# A nanobody against a Mycobacteriales sigma factor region 4 protein

The starting design is a 119-residue nanobody that sits against a mostly helical surface of its target, an RNA polymerase sigma factor 70 region 4 type 2 domain-containing protein from Mycobacteriales. All structures and binding outcomes here are computer predictions, not measurements.

Target sequence: MSDDSAAQRERALRALPLPYSLALRLRDAGVTPDAICEYLDIDVSALAGLYRIAEAKLAAAQERPVKPSDQDAEL

Starting nanobody: QVQLQESGGGLVQPGGSLRLSCAASGFISSNDLMSWVRQAPGEGREWVSSIALPNGKTMYADSVKGRFTIARDNVKNTLYLLMDSLKSDDTAVYYCARISRDPDVGNSWGQGTQVTVSS

The predicted pose of the binder on its target:
Amino acid sequence: MSDDSAAQRERALRALPLPYSLALRLRDAGVTPDAICEYLDIDVSALAGLYRIAEAKLAAAQERPVKPSDQDAEL
Amino acid sequence: QVQLQESGGGLVQPGGSLRLSCAASGFISSNDLMSWVRQAPGEGREWVSSIALPNGKTMYADSVKGRFTIARDNVKNTLYLLMDSLKSDDTAVYYCARISRDPDVGNSWGQGTQVTVSS
């Protein structure tokens, strides 16, 4: 429950491409998988793959400390 | 950035009704998802309901389907949650939230309004 962890995660989310950042923000708000599919207009079969990629990208973004050059290189 | 302010909470008996309001100050995009999320003492946050713009699609958690109704008044820039047939399990702080499609815009939350359902 650290403010530093939340800020680091927010910076990482802002660095992610749109479909992945949005999916994570929906889950952060507690939106259920069925409602997420309805909102994104995607089939439920695509949802697991979407989150697998989103989670991997988030983890990668959080492993590198924030520096302008490092942040740019991860795009 | 948008600011959200909830109101309308209170003490109600089981079976009663309440209407929660969430006034938004600032711009809400037609692509934003407006949501109600609740948190009971000692528990995690539980998603309650959302309304998607622009198509106006409403979504509800199974625990509130048939009892709660989400609505938006675009003229007043206000989100509502009409709660009927309230149960003690509905006791929680209710938060209004906005989820933006813009990756540079984090989720926005109000300060919450307390709903207490007590016999």

Numbering is sequential along each chain, and residues belong to the nanobody unless marked as the target's.

In CDR3, I99 lies against target R25, L26 and A29, R101 against target L22 and Y39, and P103 against target L18. P103 and N107 also hydrogen-bond to target R25. L33 in CDR1 meets target Y39, while K57 and M59 in CDR2 meet target E38. Framework residues W47 and W109 cover target A29 to T32 and A35.

Each variant is made from, and compared with, the best design so far, called the current lead.

## Variant 1

Q: S100 in CDR3 grazes target L22. Gain, loss or no change from S100→V?

A: A predicted loss. The nanobody cannot be placed reliably, so new contacts are unknown. Valine's branching near the backbone may disfavor the loop's binding shape.

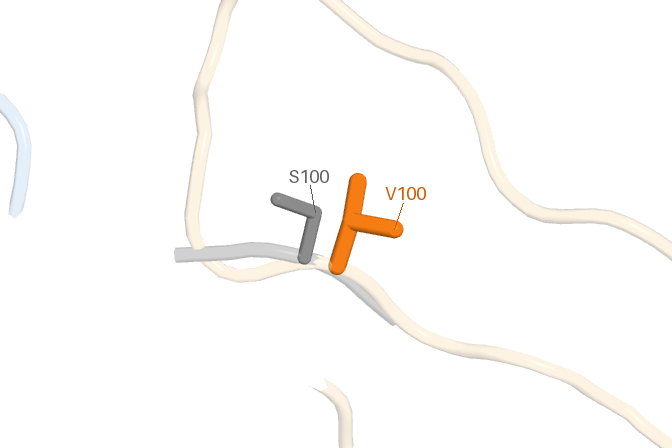
S100→V, with no target residue near enough to draw; close-ups show old side chains in gray, new ones in orange and target residues in blue. Only one of the repeated predictions is pictured each time, with dashes for its possible hydrogen bonds; only those that persist from model to model count as bonds in the text.

## Variant 2

Q: D32 in CDR1 brushes target Y39. Is D32→M bad news for binding?

A: No, it is very good news for predicted binding, and this becomes the current lead. Methionine also only brushes target Y39, and N31 loses its backbone hydrogen bond to that residue, so the contacts do not explain the large gain.

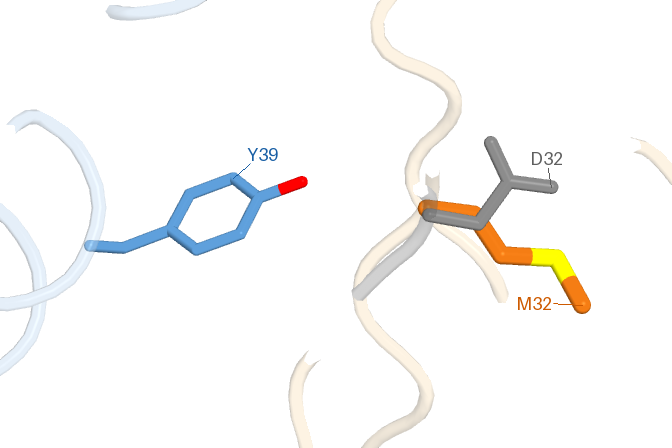
D32→M beside target Y39.

## Variant 3

Q: M59 rests on target A35 and E38, I99 on target R25, L26 and A29, and N107 bonds to target R25's backbone. How do M59→K, I99→Y and N107→A affect recognition?

A: Predicted recognition suffers badly, and no dependable pose emerges. Tyrosine may be too bulky at 99, and alanine cannot make asparagine's side-chain hydrogen bond, but the effects cannot be separated.

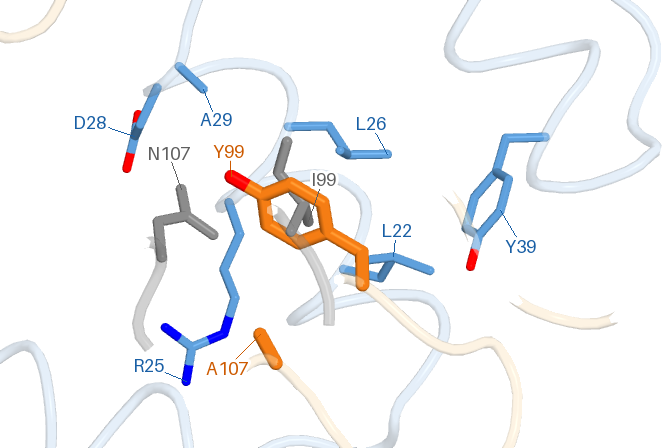
I99→Y and N107→A with target R25, L26, A29 and their neighbors.

## Variant 4

Q: M32 skims target Y39, and N107 hydrogen-bonds to target R25. Do M32→D and N107→T leave binding unchanged?

A: No, predicted binding falls sharply. D32 still skims target Y39, but T107 loses the hydrogen bond. I99 slips off target R25 and A29, and W47 off target T32. Undoing the earlier gain at 32 could account for much of the drop.

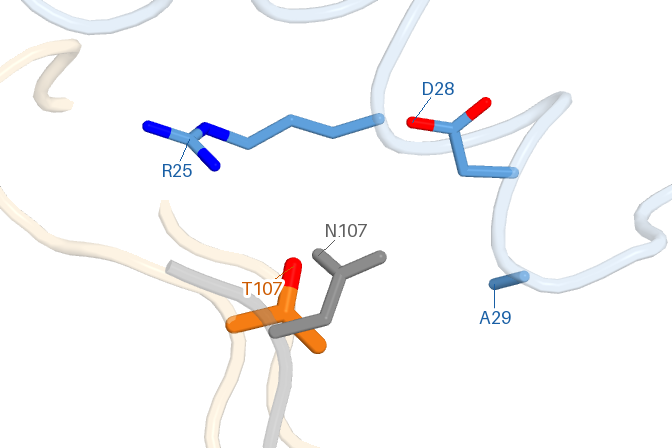
N107→T near target R25, D28 and A29.

## Variant 5

Q: P54 in CDR2 has no lasting target contact, S100 grazes target L22, and N107 bonds to target R25. Gain, loss or no change from P54→R, S100→P and N107→T?

A: A large predicted loss. R54 finds no steady partner, P100 grazes target L22 and R25, and T107 only skims the latter. I99 again leaves target R25 and A29, which may loosen CDR3's hold.

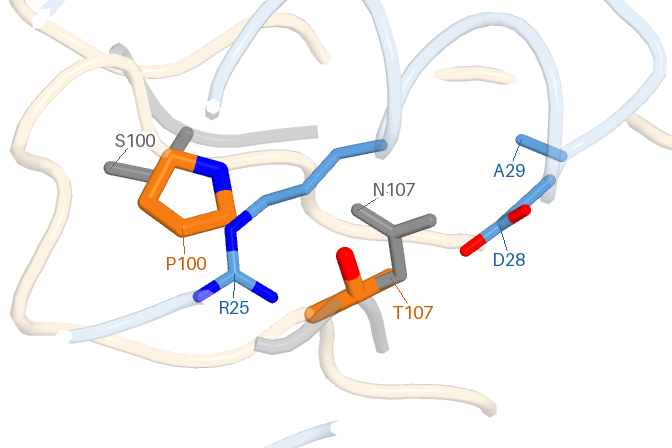
N107→T and S100→P with target R25, D28 and A29.

## Variant 6

Q: L33 leans on target Y39, while S100 lightly touches target L22 and G106 skirts target E10, R14 and R25. Are L33→H, S100→V and G106→T bad news for binding?

A: Yes, very bad news in the prediction, with no trustworthy pose. S100→V is already unfavorable alone, and polar histidine may suit the target's tyrosine ring less well than leucine.

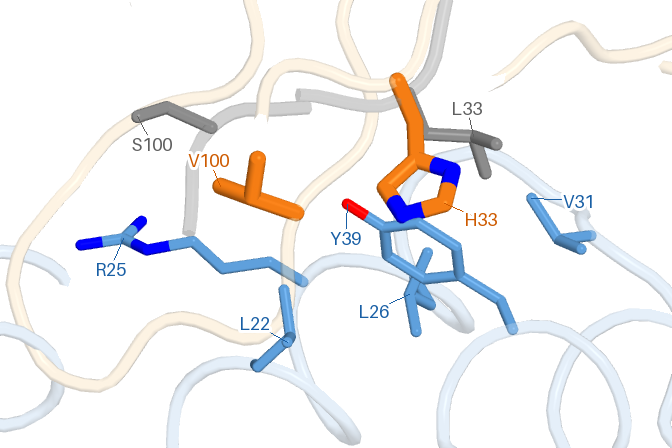
L33→H and S100→V laid onto the earlier design's pose, with target L22, R25, L26, V31 and Y39.

## Variant 7

Q: M32 brushes target Y39, P54 has no steady partner, and S100 grazes target L22. What do M32→D, P54→R and S100→P do to recognition?

A: Predicted recognition improves, and all three mutations enter the current lead. Contacts at 32 and 54 are unchanged, while P100 grazes target L22 and R25. R101 gains target L18 and V105 forms a backbone hydrogen bond to target R25, though W47 loses target T32.

Proline may stiffen CDR3 in a useful shape. Variant 5 also carries it, however, so any benefit seems to depend on the other residues.

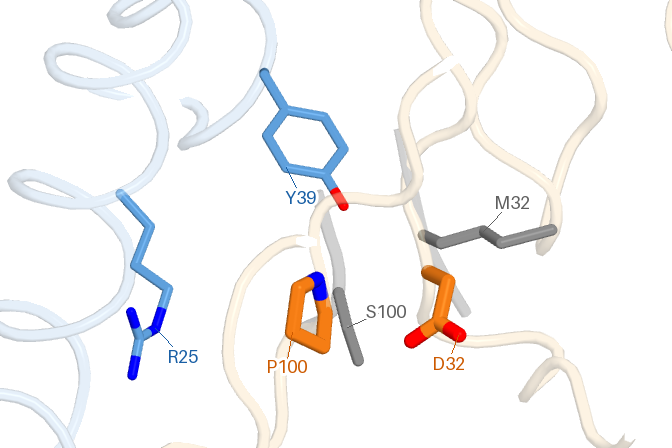
S100→P and M32→D with target R25 and Y39.

## Variant 8

Q: K57 forms a salt bridge with target E38, R101 lies along target L18 and L22, and N107 touches and bonds to target R25. Do K57→R, R101→W and N107→Q leave binding unchanged?

A: No, computed binding drops steeply, and the placement becomes uncertain. One possibility is that rigid tryptophan cannot follow the two leucines as arginine's flexible chain does.

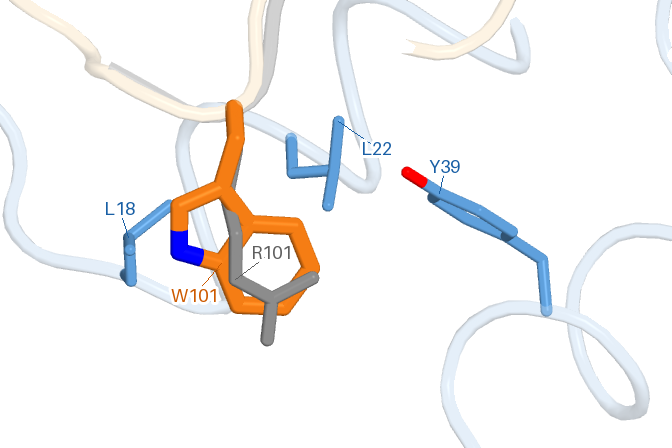
R101→W with target L18, L22 and Y39.

## Variant 9

Q: L33 rests against target Y39, and D104 in CDR3 just reaches target R14. Gain, loss or no change from L33→D and D104→N?

A: A heavy predicted loss, without a reliable pose. Putting a charge in place of a hydrophobic contact is a plausible cause, although D104→N may contribute.

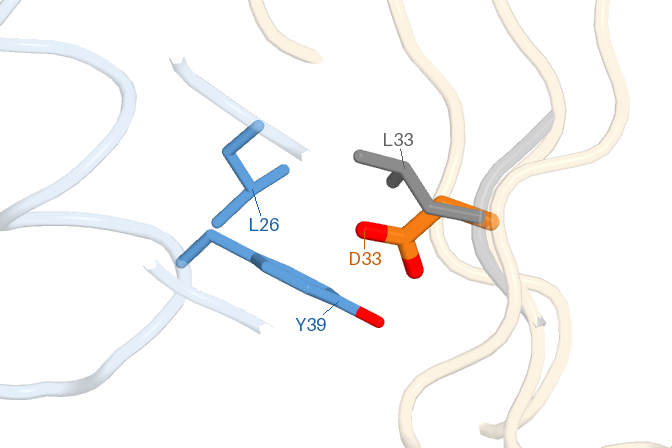
L33→D laid onto the earlier design's pose, with target L26 and Y39.

## Variant 10

Q: N55 in CDR2 has no stable target contact, and R101 covers target L18 and L22. P103 meets target L18 and S21, with a backbone hydrogen bond to target R25. Are N55→D, R101→H and P103→Y bad news?

A: Yes, predicted binding is far worse, and the pose is unresolved. Histidine lacks arginine's reach, and tyrosine replaces a compact ring that constrains the backbone, so either could unsettle CDR3.

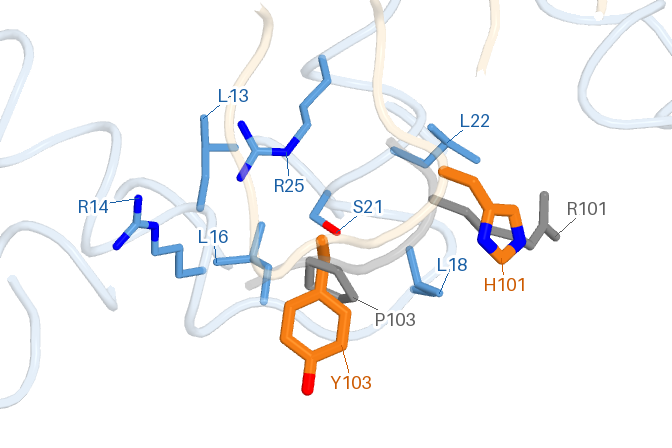
P103→Y and R101→H with target L18, S21, L22, R25 and nearby residues.

## Variant 11

Q: R101 contacts target L18 and L22, and G106 skirts target E10, R14 and R25. How does recognition respond to R101→L and G106→P?

A: It suffers greatly in the prediction, leaving no convincing pose. Leucine may be too short despite being hydrophobic, or proline may forbid a backbone shape that glycine allows.

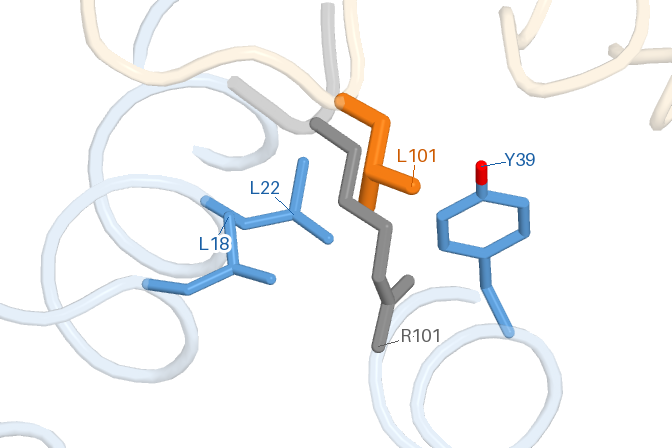
R101→L with target L18, L22 and Y39.

## Variant 12

Q: M59 spans target A35, E38 and Y39, G106 skirts target E10, R14 and R25, and N107 bonds to target R25. Do M59→Y, G106→F and N107→Q leave binding unchanged?

A: No, modelled binding goes far down. Y59 meets target E38 and Y39, F106 lies against target E10 and R14, and W47 regains target T32. Q107 touches target R25 without the hydrogen bond, and I99 loses target A29. A nonpolar ring beside charged residues may cost more than its contacts return.

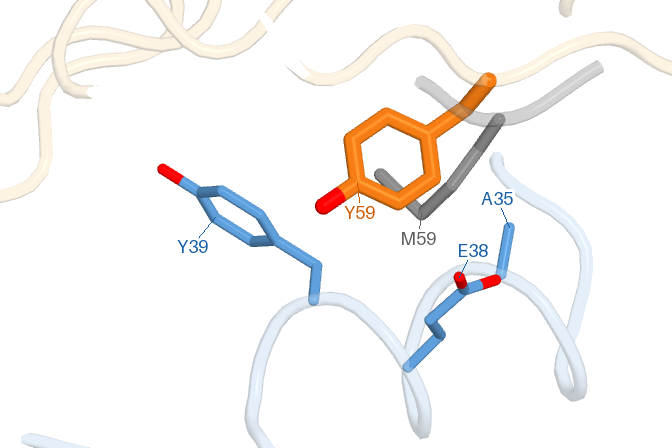
M59→Y with target A35, E38 and Y39.

## Variant 13

Q: L33 sits against target Y39. Gain, loss or no change from L33→I?

A: A large predicted loss, with no settled placement. Isoleucine matches leucine in size and is also hydrophobic, but it branches nearer the backbone, which suggests that exact shape matters here.

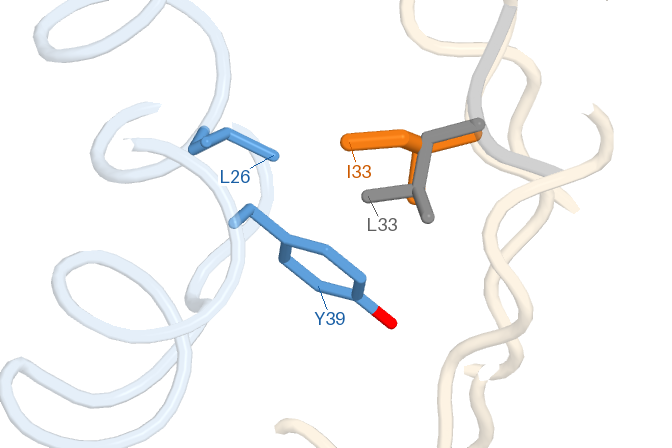
L33→I with target L26 and Y39.

## Variant 14

Q: I99 contacts target R25, L26 and A29, V105 has a backbone bond to target R25, and G106 skirts target E10, R14 and R25. Are I99→V, V105→I and G106→H bad news?

A: Yes, expected binding is much weaker. H106 hydrogen-bonds to target E10 and R14, and W47 regains target T32. However, V99 misses target A29, I105 loses the backbone bond, and N107 no longer nestles against target R25. The new bonds may come at the expense of CDR3's fit.

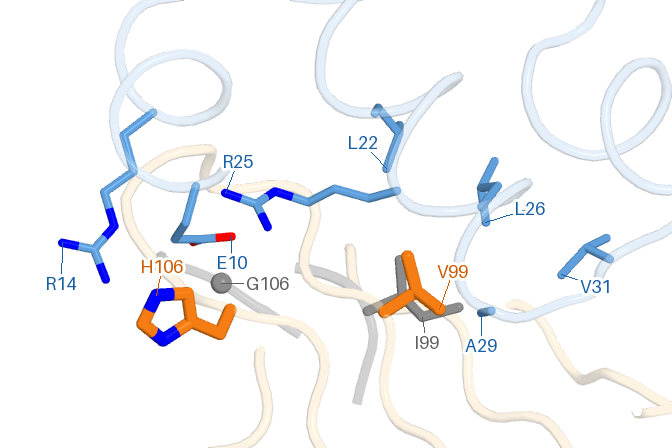
I99→V and G106→H with target E10, R14, R25, L26, A29 and their neighbors.

## Variant 15

Q: M59 spans target A35, E38 and Y39, and N107 touches and bonds to target R25. What is the effect of M59→Y and N107→T on recognition?

A: Predicted recognition improves, making this the current lead. Y59 rests on target E38 and Y39, and W47 regains target T32, while T107 only skims target R25 and I99 leaves it.

Tyrosine's broad ring may suit this helix face. Yet both mutations also appear in poorer variants and neither is tested alone on this lead, so the credit belongs to the pair.

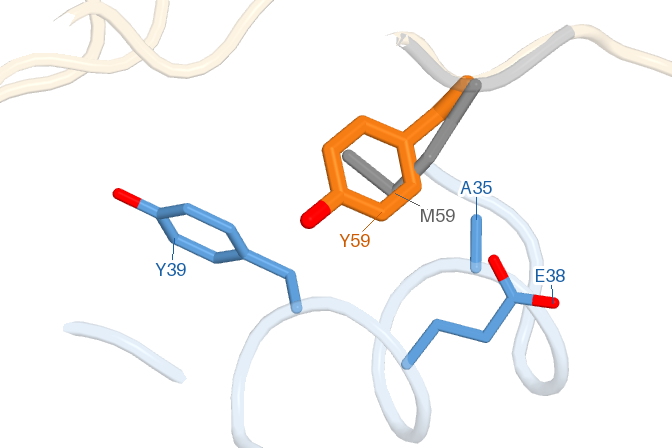
M59→Y beside target A35, E38 and Y39.

## Variant 16

Q: L33 leans on target Y39, K57 now only brushes target E38, and P103 meets target L18 and S21 while bonding to target R25. Do L33→W, K57→H and P103→Q leave binding unchanged?

A: No, predicted binding falls a long way, and no credible pose remains. Tryptophan may crowd the site at 33, and glutamine may slacken CDR3.

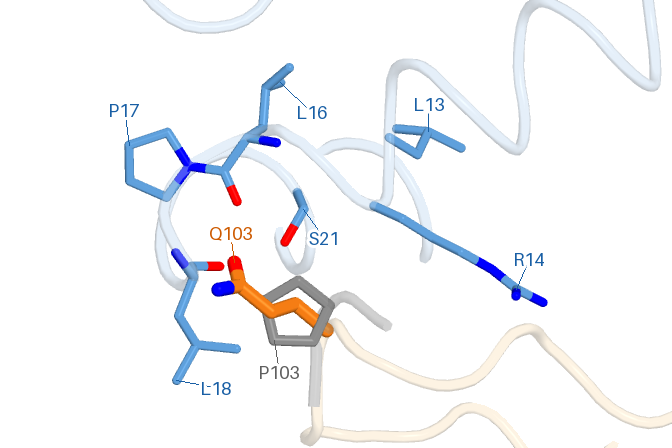
P103→Q with target L13, R14, L16, P17, L18 and S21.

## What the target wants

Variant 15 is the best design overall, with a confidently modelled interface and far better predicted binding than the start. It carries P54→R, M59→Y, S100→P and N107→T, with aspartate again at 32.

Final nanobody: QVQLQESGGGLVQPGGSLRLSCAASGFISSNDLMSWVRQAPGEGREWVSSIALRNGKTYYADSVKGRFTIARDNVKNTLYLLMDSLKSDDTAVYYCARIPRDPDVGTSWGQGTQVTVSS

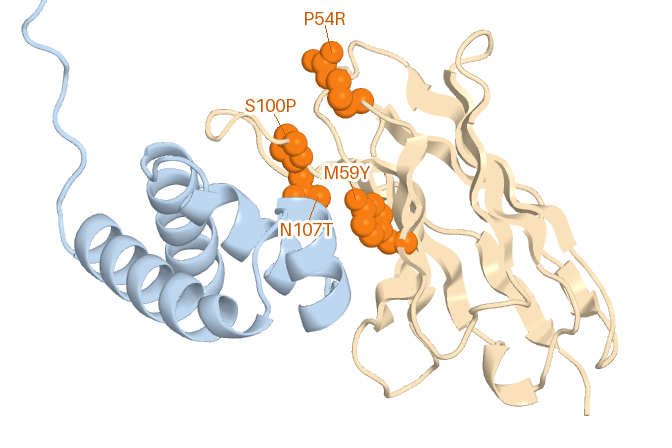
The final complex, with the target in pale blue, the nanobody in pale orange and side chains that differ from the start as orange spheres.

The predictions favor a CDR3 shaped around target R25, with P100 against it and backbone hydrogen bonds from P103 and V105. D104 adds a backbone bond to target R14. Alongside, they favor hydrophobic I99 on target L26 and A29, long, flexible R101 across target L18 and L22, and compact P103 on target L18 and S21.

Elsewhere they favor leucine at 33 against target Y39, tyrosine at 59 (together with T107) against target E38 and Y39, and the framework tryptophans over the patch from target A29 to A35.

They argue most directly against isoleucine at 33 and valine at 100. Replacing I99, R101, P103 or G106 also looks risky, though that evidence comes only from combined mutations. Overall, the predictions favor preserving loop shape and close fit over simply adding contacts.